# Substitutions in a minibinder against a Cellulomonas SRPBCC protein

The target is an SRPBCC domain-containing protein from unclassified Cellulomonas, possibly a single domain of it.

Target sequence: MNELVSRAYTCRTPVSASRVWSALTDSEQTPTYLYGMTLVSSWTNHATLHAAHPLGHALRGEVLCCRPGERLSYVLQGVGDDPPVYLTWQIAPDEDGCTVRLEVDELGADGDGDDTWPTVLERLAELLAAA

Starting binder: SKKEIEKTVKKLKTKKELLDYAKKELEKIASSLKEMEKFMSNLLEVVYKHPKQFGHSYLNLALPIVQVFEGVLAAN

Predicted complex (target, then binder):
């Protein structure tokens, strides 16, 4: 059985931490950058999380940590015996905006061209720039 | 068709090959959102049945496939 592999990604944005938090938690914004998925949750610790795409299967999850404007962590479960994917978002304010970090823990083997999470960060940065 | 998609997917060995297949097929039908959505629905159902073939979970395959779809749609 393969173990979880942790990867981290960052982007820089000139917008406020509050604006970034909105993008991470607003069900109308998450599909723009997060694999087309609409995330719906009360965003409290241990709250149920639903992730859905109209062309794909709905996923269930759980909020693991919610510190508004600072840190959001949750797990997405597949169907049946599928292993989970853990996402941890961190927002670090600085003089000119903030740095957004995503840490992903998921089961898988590395291969050439298999990592698609950098595109998530690119699309998030584009969403924030359009605001 | 779904049977043709399943036949092809069963021959693929890697996540990269699966994503390349999806991109290639979507590009052929990029003029029709309805056909793109139909292909996606069929592809994801086939992948749901055979995820371990690629050494990944269904989630680890489906999310990037949806990303390919969005990329082709944006380009057209």
């Amino acid at each position: 059985m393969n173990e979880l592999v942790s990867r981290a990604y960052t982007c820089r944005t000139p917008v406020s931490a509050s604006r970034v938090w909105s993008a991470l938690t607003d069900s109308e914004q998450t599909p723009t950058y997060l694999y087309g998925m609409t995330l719906v949750s009360s965003w409290t610790n241990h709250a149920t999380l639903h992730a859905a795409h109209p062309l794909g299967h709905a996923l269930r999850g759980e909020v693991l940590c919610c510190r508004p404007g600072e840190r959001l962590s949750y797990v997405l479960q597949g169907v049946g015996d599928d292993p989970p994917v853990y996402l941890t978002w961190q927002i670090a304010p600085d003089e000119d905006g903030c740095t957004v970090r995503l840490e992903v823990d998921e089961l898988g083997a590395d291969g050439d061209g298999d990592d698609t999470w950098p595109t998530v960060l690119e699309r998030l940065a584009e969403l924030l720039a359009a605001a | 068709s779904k049977k043709e998609i399943e036949k092809t997917v069963k021959k693929l060995k890697t996540k990269k090959e699966l994503l390349d297949y999806a991109k290639k097929e979507l590009e052929k039908i990029a003029s029709s959102l309805k056909e793109m959505e139909k292909f996606m629905s069929n592809l994801l159902e086939v992948v749901y049945k055979h995820p371990k073939q690629f050494g990944h979970s269904y989630l680890n395959l489906a999310l990037p496939i949806v990303q390919v779809f969005e990329g082709v749609l944006a380009a057209n």

All structures and binding outcomes here come from predictions of the interface, and none is measured.

## Binder E to P at position 37, G to L at position 55

This candidate is predicted to bind worse than the start, which remains the current lead. Neither docks reliably in the model, so contacts cannot explain the difference. Proline may strain helix 3, and leucine may restrict the loop at 55.

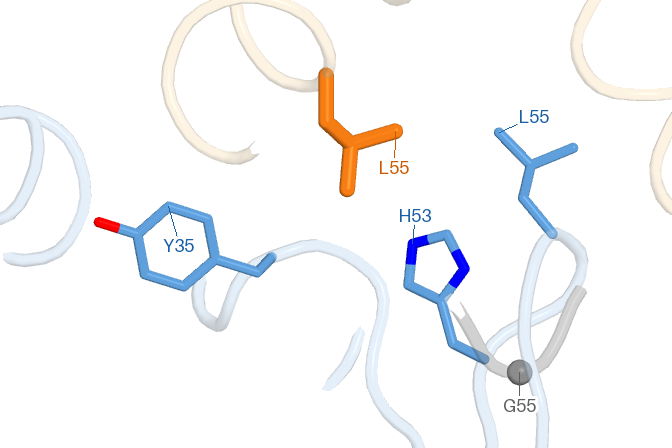
G to L at position 55 near target Y35, H53 and L55, with the old binder overlaid on the new pose (old side chain gray, new orange, target blue). These views use one predicted model apiece and draw its polar contacts as dashes; the description keeps to bonds found in a majority of the models.

## Binder L to P at position 59, L to M at position 63

These helix 4 substitutions are expected to enhance affinity and become the current lead. A defined pose emerges, with P59 against target L59 and V85, and M63 against target Y35, M37, T116 and W117. Flexible, nonpolar methionine plausibly suits this largely hydrophobic patch.

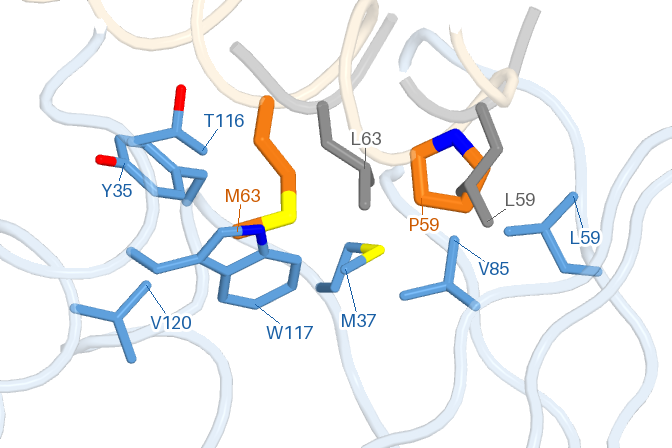
L to P at position 59 and L to M at position 63, with target Y35, M37, L59, V85 and W117.

## Binder M to F at position 63, Q to H at position 67

The calculation strongly favors this pair, and both are carried forward. F63 keeps methionine's partners and adds target L34, suggesting that a broad ring fills the patch better. One helical turn along, Q67 only rested against target Y35, whereas H67 also hydrogen-bonds to it and reaches target T116. Either substitution could drive the gain.

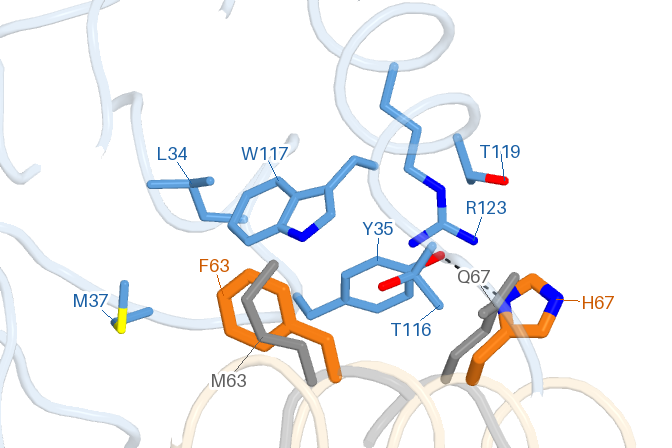
M to F at position 63 and Q to H at position 67, with target L34, Y35, M37, T116 and W117.

## Binder P to L at position 59, P to A at position 64

The result is a better predicted binder and becomes the current lead. Restored L59 adds target M37 and L76 to proline's nonpolar contacts, while A64 merely grazes target T116, where P64 packed. Removing two prolines may also steady helix 4. Since position 59 is back to its starting residue, the earlier proline was not essential for docking.

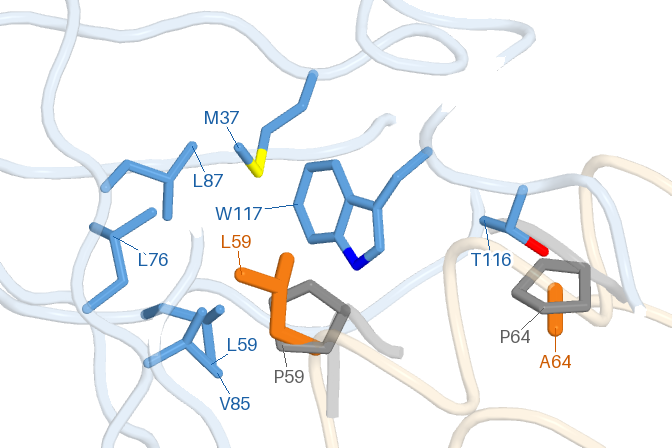
P to L at position 59 and P to A at position 64, with target M37, L59, L76, V85 and T116.

## Binder H to N at position 56, F to Y at position 63

By the model, this candidate is far less likely to bind, and it is dropped. No reliable pose remains. In the current lead, loop residue H56 hydrogen-bonds to the backbone of target L107, which shorter asparagine may not reach. Tyrosine may also bury an unpaired hydroxyl in the hydrophobic patch.

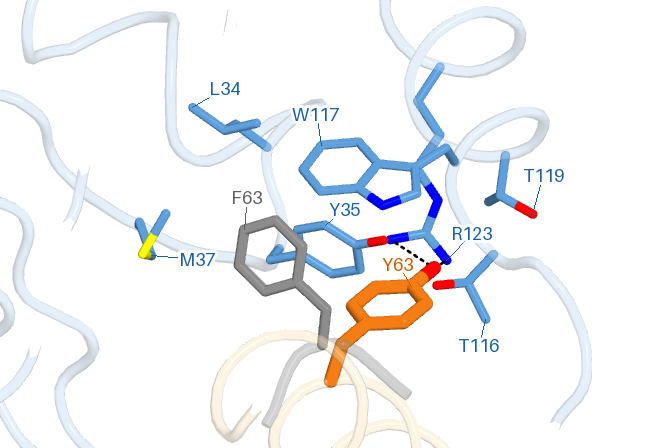
F to Y at position 63, with target L34, Y35, M37 and W117.

## Binder S to I at position 41, F to K at position 63

Predicted binding is much worse, so neither substitution is kept. The pose again becomes uncertain. S41, in helix 3, only brushed target L55, so the likelier cause is exchanging the well-packed F63 ring for a charge.

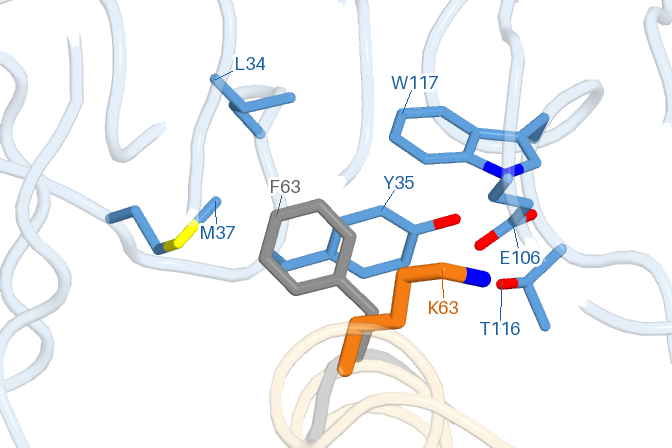
F to K at position 63, with target L34, Y35, M37 and W117.

## Binder E to K at position 45, F to R at position 63

This pair is expected to reduce affinity sharply and is set aside. R63 forms a salt bridge with target E106 and still meets target Y35 and W117, but gives up target L34 and M37. The ion pair apparently cannot replace nonpolar packing. In helix 3, K45 loses glutamate's contact with target H57.

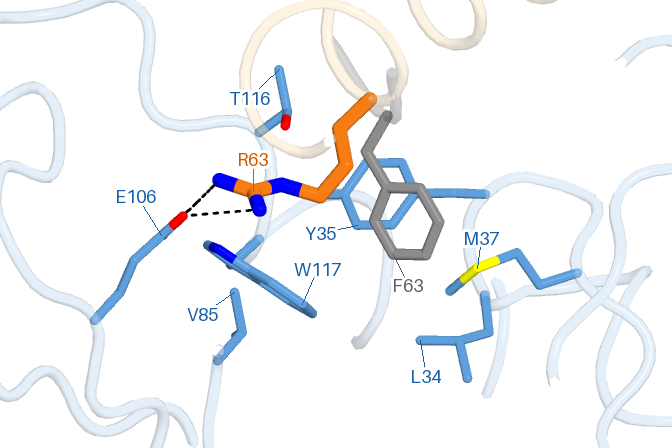
F to R at position 63, with target L34, Y35, M37, E106 and W117.

## Binder Y to L at position 58, V to L at position 66

The candidate is a far poorer predicted binder, and the current lead stands. At the start of helix 4, Y58 hydrogen-bonded to the backbone of target H57 and packed against target H57 and L59. Leucine, lacking ring and hydroxyl, lies against target V79 and D82 instead. L66 trades target Y35 for H53, so both positions give up their former packing.

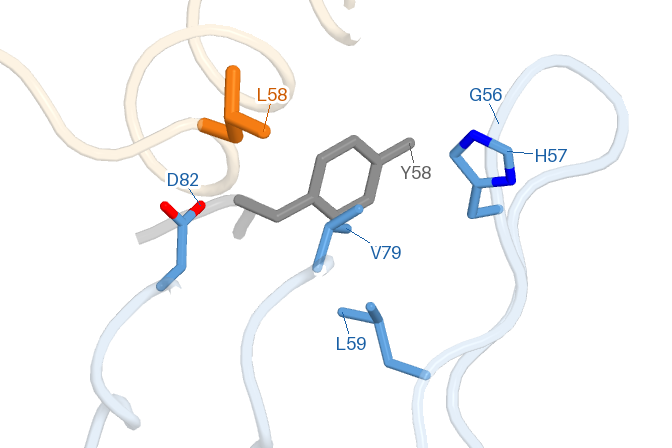
Y to L at position 58, with target H57, L59, V79 and D82.

## Binder E to K at position 37, E to D at position 45

Predicted affinity is essentially unchanged, and the current lead stays. K37 lies against target L55 as glutamate did, suggesting that charge matters little there. D45 replaces packing on target H57 with a hydrogen bond, to no evident benefit.

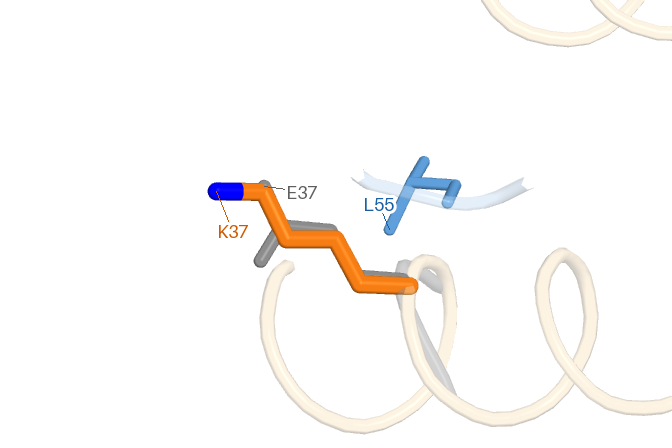
E to K at position 37, with target L55.

## Binder A to N at position 64, E to D at position 70

The calculation is indifferent to this helix 4 pair, which is not adopted. N64 contacts target T116 more fully than alanine, though binder N60 loses its packing on target E106. D70 preserves the salt bridge to target R123, so either acid seems adequate.

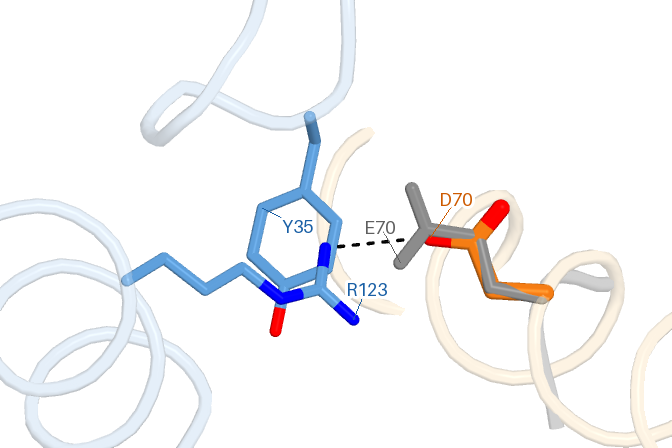
E to D at position 70, with target Y35 and R123.

## Binder L to Y at position 59, E to H at position 70

These substitutions are strongly disfavored by the calculation and are discarded. The model no longer settles on a pose. Tyrosine may be too bulky for leucine's place among target M37, L59, L76 and V85, while histidine removes the negative charge paired with target R123.

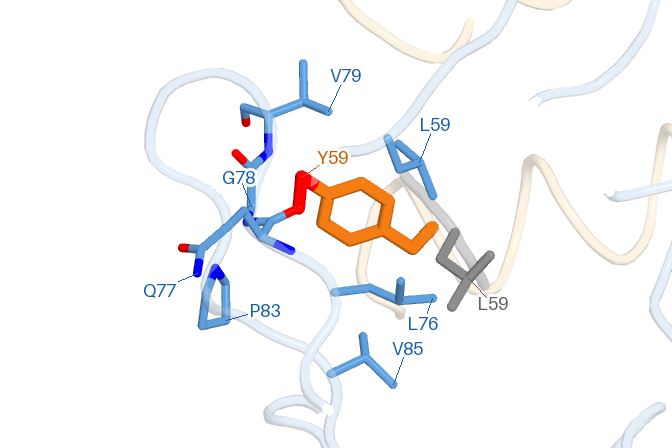
L to Y at position 59, with target L59, L76, V79 and V85.

## Binder E to K at position 45, V to I at position 66

This candidate is predicted to bind better and becomes the current lead. Isoleucine keeps valine's contact with target Y35 and adds target H53, bridging rings that valine and leucine each touched singly. K45 packs on target H57 as glutamate did. Its presence here suggests that R63 was the main liability when the two were combined.

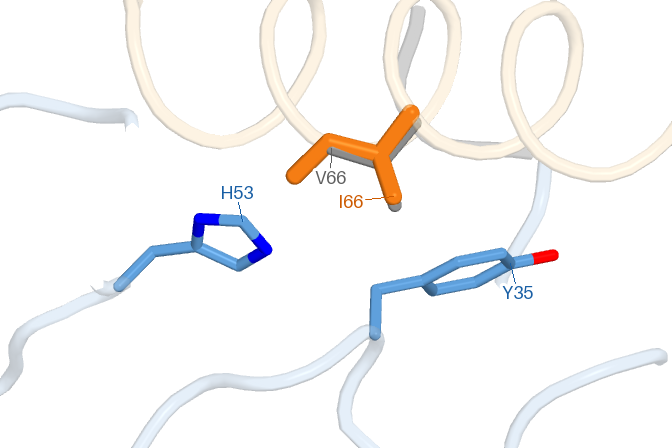
V to I at position 66, with target Y35 and H53.

## Binder P to K at position 51, K to H at position 52

Affinity is expected to fall with these loop substitutions, and they are not kept. K51 still meets target D82. H52 gains a hydrogen bond to the backbone of target D81 but loses lysine's contact with target P83. Without proline the loop may also be less well organized.

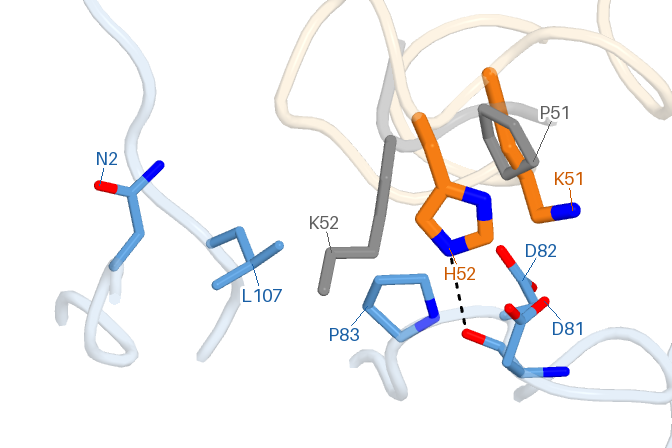
P to K at position 51 and K to H at position 52, with target D81, D82 and P83.

## Binder K to W at position 15, E to D at position 37

The model rates this candidate much less likely to bind, leaving the current lead in place. In helix 2, K15 hydrogen-bonded to the backbone of target D114. Tryptophan only packs there and brings no positive charge to this acidic loop. D37 still touches target L55, so position 15 is the likelier cause.

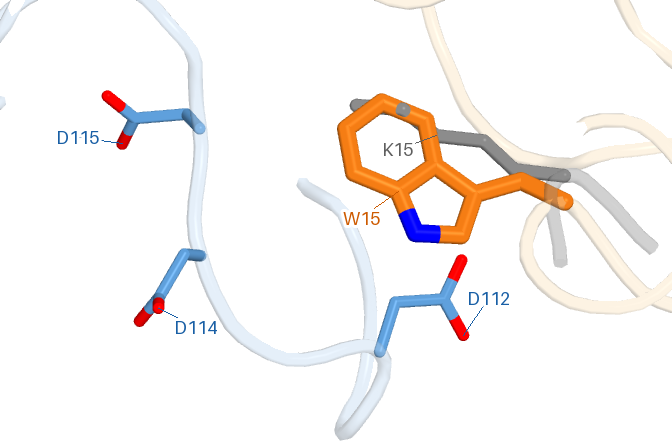
K to W at position 15, with target D112, D114 and D115.

## Binder K to R at position 15, Y to F at position 58

Although conservative, this pair is predicted to bind far worse and is dropped. R15 hydrogen-bonds to the backbones of target D112 and D114. F58, however, loses the hydrogen bond to target H57 and the packing on target L59, and binder Y48 loses its hold on target G78 and V79. Together with the leucine result, this points toward a role for the Y58 hydroxyl.

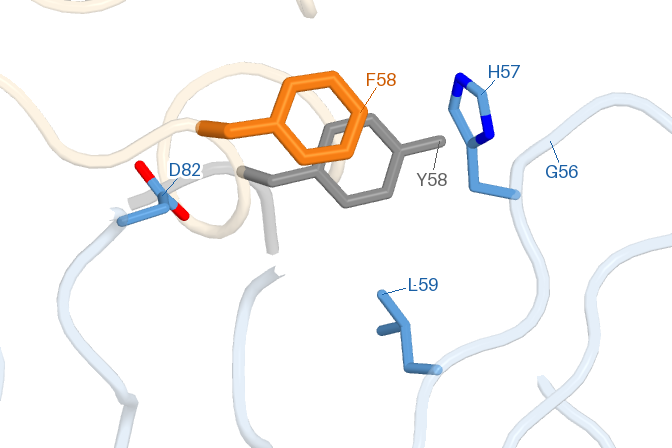
Y to F at position 58, with target G56, H57, L59 and D82.

## Binder K to E at position 16, G to P at position 55

A large loss of affinity is expected, and neither substitution is retained. Position 16, in helix 2, has no consistent target contact with either residue. G55 skimmed target L107 to A109, and P55 skims target N2 and L107, so direct contacts explain little. Proline may distort the loop, and binder Y48 again loses target G78 and V79.

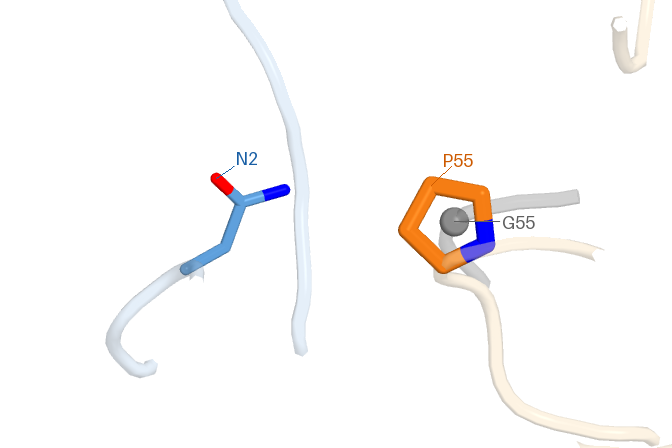
G to P at position 55, with target N2.

## Final design and what the predictions favor

The best design overall carries K45, F63, A64, I66 and H67 in place of the starting residues. It has a confidently modelled interface and is predicted to bind far better than the start.

Final binder: SKKEIEKTVKKLKTKKELLDYAKKELEKIASSLKEMEKFMSNLLKVVYKHPKQFGHSYLNLAFAIIHVFEGVLAAN

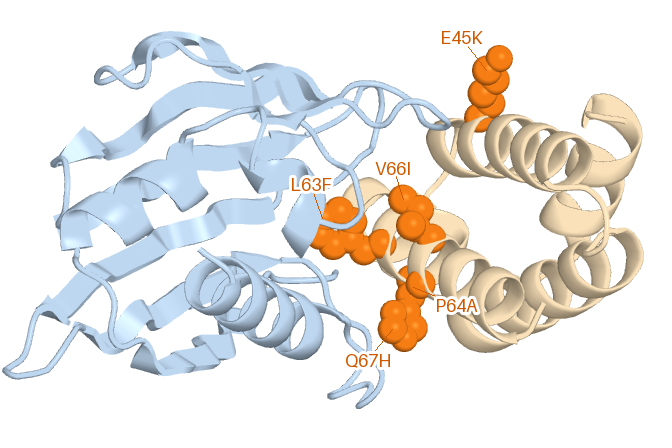
The final complex, with the target pale blue, the binder pale orange and side chains that differ from the start as orange spheres.

The predictions favor a nonpolar core on binder helix 4: phenylalanine at 63 against target L34, Y35, M37 and W117, leucine at 59 against target L59, L76 and V85, and isoleucine at 66 across target Y35 and H53.

Around this core, they favor hydrogen bonds from binder Y58, Y48, H56 and K15 to the backbones of target H57, V79, L107 and D114, respectively. Binder H67 bonds to target Y35, and an acid at 70 pairs with target R123. Binder positions 37, 45 and 64 appear more tolerant.

The predictions argue against a charge or hydroxyl at binder position 63, tyrosine at 59, tryptophan at 15, loss of the Y58 hydroxyl, and replacement of P51, K52 or G55. Because every candidate changes two residues, each single-position preference remains an inference.